Interviewer: How does a small helical protein grip a surface where exposed hydrocarbon side chains lie among polar and charged ones? That is the problem posed by this site on the phosphocarrier protein HPr from Bacillota.

The target sequence is: MIQFQVTVMVEGGLHARPAALLVNRAAQSQSKITLNKGDKQADGRSILGIMTLGVSQGDSLTVRVEGSDEEHVAEVIQQMFSHSL

The starting 93-residue minibinder is: EREREERERRKKRREFIRAFKLIVKEGKRLLRGRREARENPDGDGPLVERYTEQLADYATVYAIAFAEHVREFGFDPELLRAFAAFRREVARN

Predicted structure:
């Protein structure tokens, strides 16, 4: 299990396109991905869940990755938030 | 055991409906923004184009969300009508 924090730098937050990118990446993985914003939690494979987190630019999220490919998936997600999100 | 599972499923359905309503509300906001930009007499073509791109991306979110809802809870004609209406508005020039 790998857990880390990311800061959302994308203008507009985790809106339509970044949410869809994250869901598509999660769907390709063999790991369970969980996102937390404070007390709110979402499944990384659920676009409806991600959208309801209400994530804005500058918000911090806690990401938990657990599975057979967790190290690779955690690295990819961190890079996504650093460069593409 | 069964009662707990049924209660959790009903709660999940309510949460998904709430999230879907937020997605619909945001889509309507984007459509309104594009309409207002088109009606601007000073010309706001770049803003109209930015809204159009946002609406195209948002149509993908809506489609994924609709498929997720159908997979979890089955077909809902009101959600289908809302999705079809949204797609028509996005395509309007």
């Amino acid at each position: 299990m790998i857990q880390f924090q990311v800061t959302v730098m994308v203008e507009g937050g985790l809106h339509a396109r970044p949410a869809a990118l994250l869901v598509n990446r999660a769907a390709q993985s063999q790991s369970k991905i969980t996102l937390n914003k404070g007390d709110k939690q979402a499944d990384g494979r659920s676009i409806l869940g991600i959208m309801t987190l209400g994530v804005s630019q500058g918000d911090s999220l806690t990401v938990r990755v657990e599975g057979s490919d967790e190290e690779h998936v955690a690295e990819v997600i961190q890079q996504m938030f650093s460069h593409s999100l | 055991e069964r009662e707990r599972e049924e209660r959790e499923r009903r709660k999940k359905r309510r949460e998904f409906i709430r999230a879907f309503k937020l997605i619909v509300k945001e889509g309507k906001r984007l459509l309104r923004g594009r309409r207002e930009a088109r009606e601007n007499p000073d010309g706001d073509g770049p803003l109209v184009e930015r809204y159009t791109e946002q609406l195209a991306d948002y149509a993908t979110v809506y489609a994924i969300a609709f498929a997720e809802h159908v997979r979890e809870f089955g077909f809902d004609p009101e959600l289908l009508r809302a999705f079809a209406a949204f797609r028509r508005e996005v395509a309007r020039n």

Designer: All structures and outcomes here are computed, so a verdict reflects a predicted interface and no measured affinity. At the start, the binder's first helix lays Phe16, Ala19 and Phe20 against target Leu48, and Ile23 against target Met51. On its second helix, Asp57 meets target Arg17, Tyr58 and Val61 meet target Ala16, Ile64 meets target Ile47, and Ala65 meets target Leu48. Binder Glu68 hydrogen-bonds to the target's loop residue Ser46 and the backbone of Ile47.

Interviewer: What does Gln54→Asp do in the binder's second helix?

Designer: It is computed to be strongly favorable and becomes the best design so far. Gln54 has no steady contact, whereas Asp54 lies against target Arg17, whose positive charge plausibly welcomes a carboxylate. Binder Tyr58 also reaches that arginine, while binder Ala19 and Val61 pick up target Met51 and Ala20, respectively.

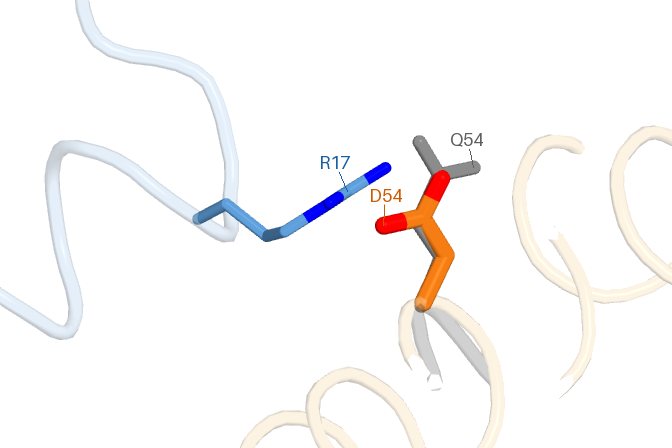
Gln54→Asp near target Arg17, with the old binder laid onto the new pose; in the close-ups, old side chains are gray, new ones orange and target residues blue. Here and below, any dashes link polar atoms that lie close in one sampled model; only those that persist from model to model count as bonds in the text.

Interviewer: Building on that, how does Phe16→Tyr/Glu68→Tyr fare?

Designer: This mutant is far inferior by the score, with no reliable placement on the target. Before the changes, binder Phe16 covers target Leu48 and Gly49, and Glu68 hydrogen-bonds to target Ser46 and the backbone of Ile47 and Leu48. Losing that carboxylate or burying a new hydroxyl could each be costly, but the pair cannot separate them.

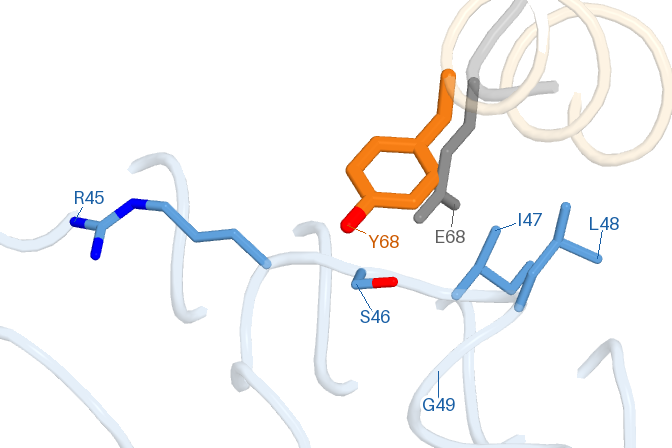
Glu68→Tyr beside target Ser46, Ile47 and Leu48, with the mutant laid onto the earlier pose.

Interviewer: And Val61→Ala, in the second helix?

Designer: That is computed to be unfavorable. Valine spans target Ala16, Arg17 and Ala20, while alanine reaches only Ala16. Binder Asp57 gains a salt bridge to target Arg17, apparently too little to repay the lost packing.

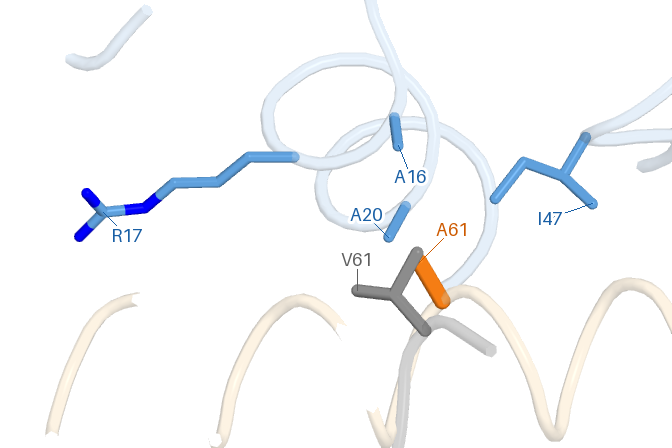
Val61→Ala facing target Ala16, Arg17 and Ala20.

Interviewer: What about Glu26→Asp, in the first helix?

Designer: By the score, it is inferior. Glu26 only grazes target Arg17, and Asp26 has no lasting contact. The charge is the same, so the missing methylene may leave it too far from the arginine.

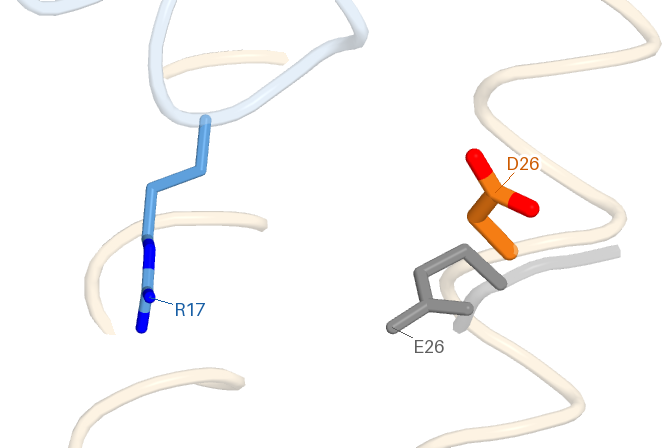
Glu26→Asp near target Arg17.

Interviewer: How does Tyr58→Met compare?

Designer: The change is computed to be unfavorable. Tyrosine rests on target Ala16 and Arg17, but methionine keeps only Ala16. Binder Ala19 also leaves target Met51, and binder Val61 leaves target Ala20. A broad ring probably supports the arginine better than a flexible chain does.

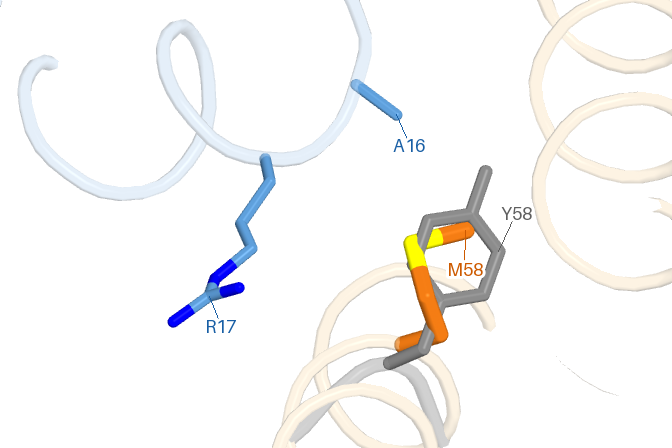
Tyr58→Met beside target Ala16 and Arg17.

Interviewer: What happens with Asp57→Gln/Ile64→Leu, both in the second helix?

Designer: The pair is superior by the score, and both changes carry forward. Binder position 57 has no steady contact in either form here. Ile64 touches only target Ile47, whereas leucine, branching farther from the backbone, also reaches target Ala20 and Val23. Binder Glu26 gains a salt bridge to target Arg17. The wider nonpolar coverage is an appealing explanation, but neither change is tested alone.

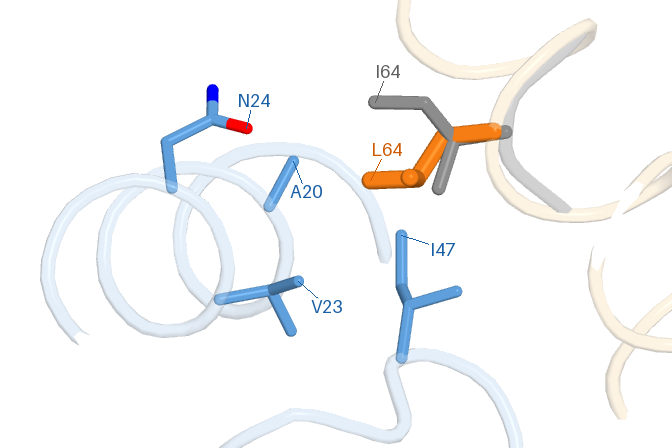
Ile64→Leu among target Ala20, Val23, Asn24 and Ile47.

Interviewer: On that design, what does Glu26→Gln do?

Designer: It is computed to be strongly unfavorable. The salt bridge to target Arg17 disappears, and the neutral amide only brushes target His15, Ala16 and Met51. Binder Val61 gains target Ile47, but it and Leu64 lose target Ala20, and binder Ile23 loses target Ala16. Together with the aspartate mutant, this suggests that both charge and length matter.

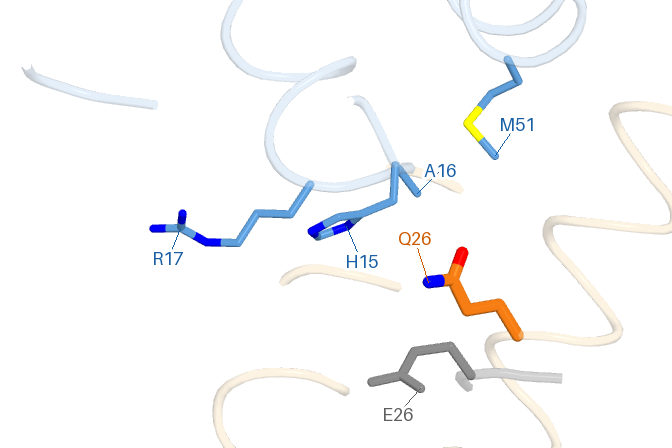
Glu26→Gln near target His15, Ala16, Arg17 and Met51.

Interviewer: And Glu5→Asp, near the binder's amino terminus?

Designer: It comes out far inferior by the score. Neither residue has a steady target contact, yet binder Ile23 loses target Ala16 and binder Leu64 loses target Ile47. Aspartate is a poorer helix former, but the contacts do not explain so large an effect.

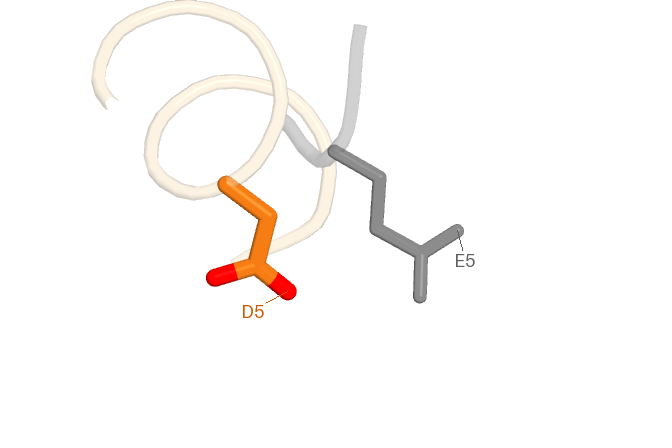
Glu5→Asp, with no target residue close enough to be drawn.

Interviewer: What comes of His69→Phe, in the second helix?

Designer: This change is computed to be favorable and joins the best design so far. Histidine hardly reaches target Leu48, while phenylalanine packs against it. A nonpolar ring likely suits that leucine better than a polar imidazole, adding to the cover from binder Phe16, Phe20 and Ala65.

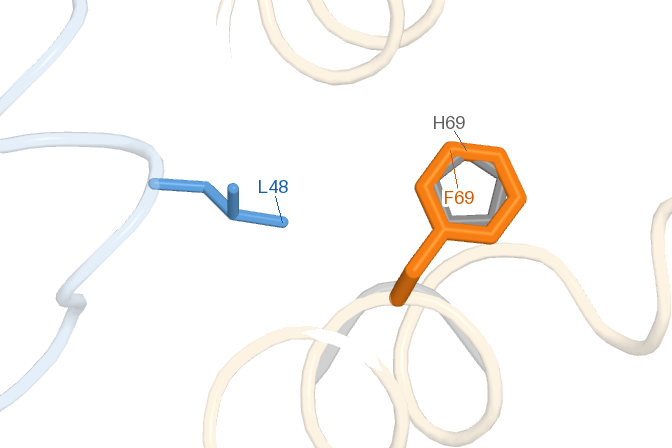
His69→Phe beside target Leu48.

Interviewer: With Phe69 in place, how does Glu26→Gln fare?

Designer: Again it is far inferior by the score. Here Glu26 only skims target Arg17, and glutamine forms a hydrogen bond to the backbone of target Ala16. Meanwhile binder Ala19, Ile23 and Tyr58 lose target Met51, Ala16 and Arg17, respectively. The negative charge may help even without a steady salt bridge.

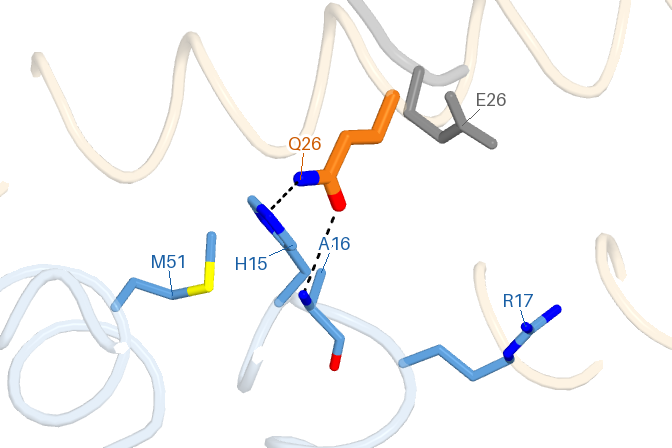
Glu26→Gln beside target His15, Ala16, Arg17 and Met51.

Interviewer: What about Ile23→Phe, in the first helix?

Designer: The mutant is computed to be highly unfavorable, and no trustworthy pose emerges. Isoleucine fits against target Ala16 and Met51. A rigid ring may be too bulky there, though without a pose that remains a guess.

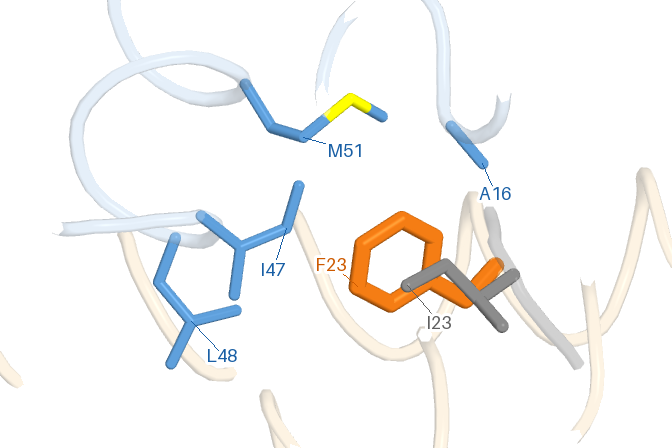
Ile23→Phe near target Ala16, Ile47, Leu48 and Met51.

Interviewer: And Leu30→Ala/Ala65→Gly, one change in each helix?

Designer: Together they are far inferior by the score. Binder position 30 loses its faint touch on target Arg17, and Gly65 only grazes target Ile47 and Leu48, where alanine packs on Leu48. Binder Phe16, Val61 and Leu64 each lose some packing, although Val61 gains target Ile47. Binder Arg50 also comes near target Arg17, bringing like charges together. This mutant alone cannot apportion the cost.

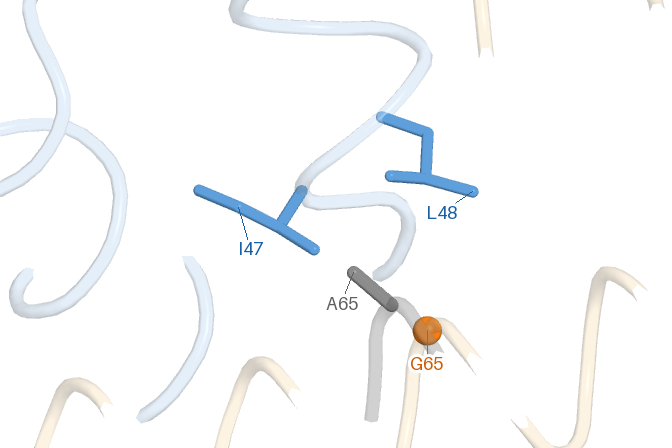
Ala65→Gly beside target Ile47 and Leu48, with the old binder laid onto the new pose.

Interviewer: What does Phe16→Ala do?

Designer: It is computed to be very unfavorable. The ring covers target Leu48 and Gly49, while a methyl scarcely reaches Leu48. Binder Phe20, Tyr58 and Leu64 also lose target Leu48, Arg17 and Val23, respectively. Having no side chain, the target's glycine leaves room that the ring seems to fill.

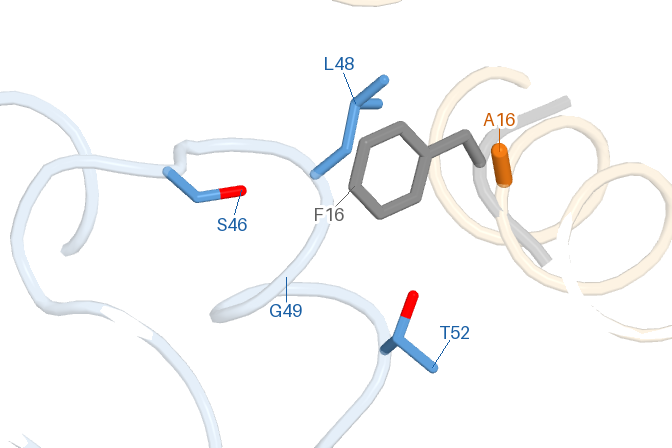
Phe16→Ala near target Ser46, Leu48, Gly49 and Thr52.

Interviewer: How about its neighbor, with Glu15→Gln?

Designer: The score is essentially unchanged, so Glu15 stays. Both side chains lie against target Thr52, which suggests that this contact depends little on charge.

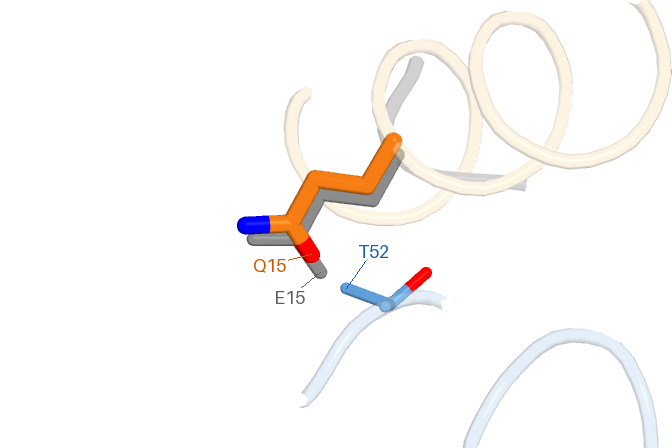
Glu15→Gln beside target Thr52.

Interviewer: What does Ala65→Gly do by itself?

Designer: Alone, it is computed to be strongly unfavorable. Close packing on target Leu48 again fades to glancing contact with Ile47 and Leu48. Binder Asp54 gains packing on target Arg17, but binder Leu22, Ile23 and Tyr58 lose target Met51, Ala16 and Arg17, respectively. Removing the methyl is enough for a large penalty, perhaps because glycine both leaves a gap and loosens the helix.

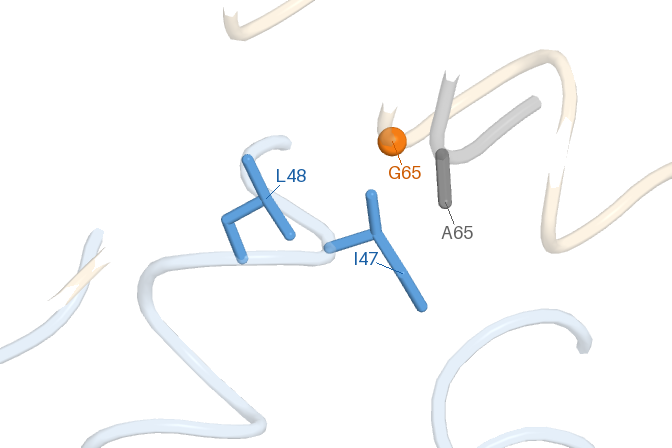
Ala65→Gly next to target Ile47 and Leu48.

Interviewer: And Phe69→Leu?

Designer: By the score, that is far inferior. Leucine still contacts target Leu48, and binder Asp54 gains packing on target Arg17. However, binder Phe20 loses target Leu48, and binder Leu64 loses target Ala20 and Ile47. Being nonpolar appears insufficient, and the ring's size and shape may keep its neighbors seated.

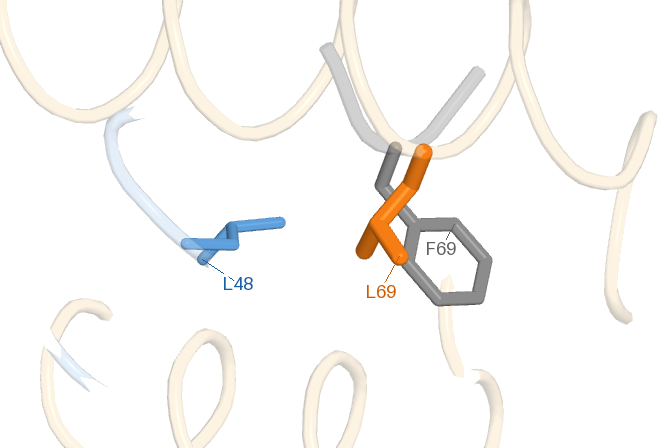
Phe69→Leu beside target Leu48.

Interviewer: How does Val61→Ala fare on the best design so far?

Designer: Here it is computed to be strongly unfavorable. Alanine keeps target Ala16 but gives up Ala20. Binder Glu26 gains hydrogen bonds to target His15 and the backbone of Ala16, while binder Phe20, Leu22 and Tyr58 lose target Leu48, Met51 and Arg17, respectively. As before, new polar contacts do not seem to replace the lost packing.

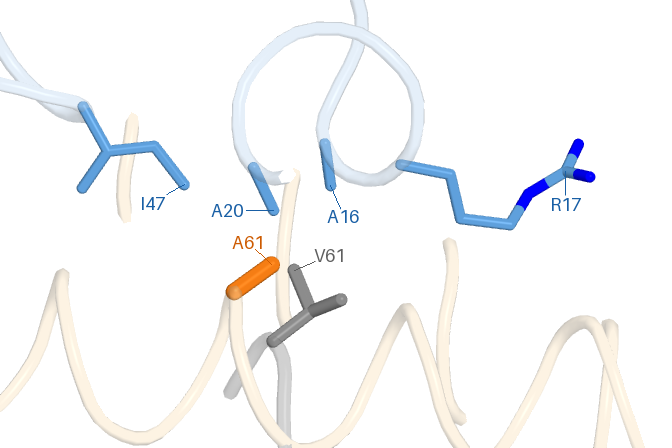
Val61→Ala near target Ala16, Arg17, Ala20 and Ile47.

Interviewer: What about Phe69→Arg?

Designer: It is inferior by the score. Arginine makes only marginal contact with target Leu48, binder Ala65 loses that leucine, and binder Leu22 loses target Met51. A charged group is presumably a poor cover for hydrocarbon, though the contacts do not explain why it costs less than leucine does.

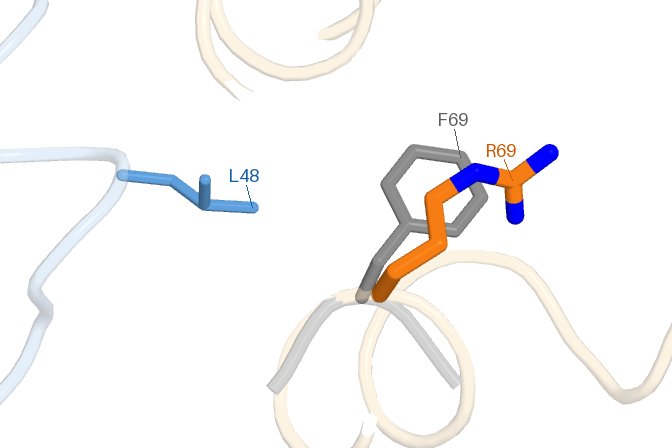
Phe69→Arg near target Leu48.

Interviewer: Which design is the best overall?

Designer: The one carrying Gln54→Asp/Asp57→Gln/Ile64→Leu/His69→Phe. It is far superior to the start by the score, and its predicted interface is confident, with binder Asp54 forming a salt bridge to target Arg17.

Its sequence is: EREREERERRKKRREFIRAFKLIVKEGKRLLRGRREARENPDGDGPLVERYTEDLAQYATVYALAFAEFVREFGFDPELLRAFAAFRREVARN

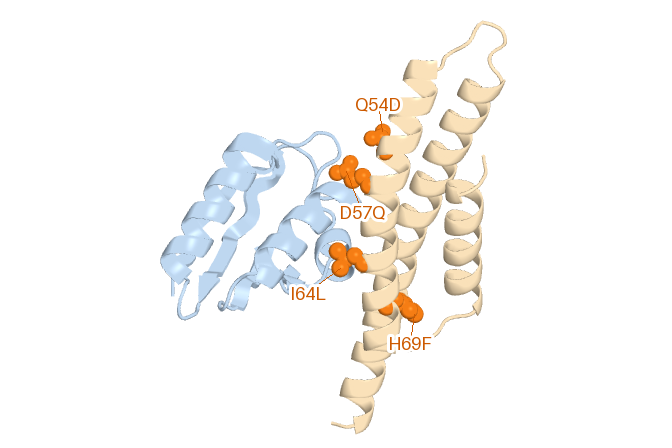
The whole final complex, with the target pale blue, the binder pale orange and the side chains that differ from the start as orange spheres.

Interviewer: So what does this target want from a binder?

Designer: The predictions favor a fitted nonpolar cover over target Leu48, made of phenylalanines at binder positions 16, 20 and 69 and alanine at 65. Beside it, binder Ala19, Leu22 and Ile23 cover target Met51, Val61 spans target Ala16 and Ala20, and Leu64 reaches target Ala20, Val23 and Ile47, although its benefit is seen only together with Gln57.

Around target Arg17, they favor aspartate at binder position 54, full-length glutamate at 26 and the tyrosine ring at 58. Binder Glu68 supplies the modelled hydrogen bonds to target Ser46 and the adjoining backbone, though it is never changed alone. Binder position 15 accepts either glutamate or glutamine.

The predictions argue against shrinking binder positions 16, 61 or 65, putting phenylalanine at 23, replacing the rings at 58 or 69 with non-aromatic chains, and shortening or neutralizing Glu26. Even Glu5→Asp, away from the target, is disfavored. Above all, they favor side chains sized to keep the surrounding packing intact, which a new hydrogen bond or salt bridge does not appear to replace.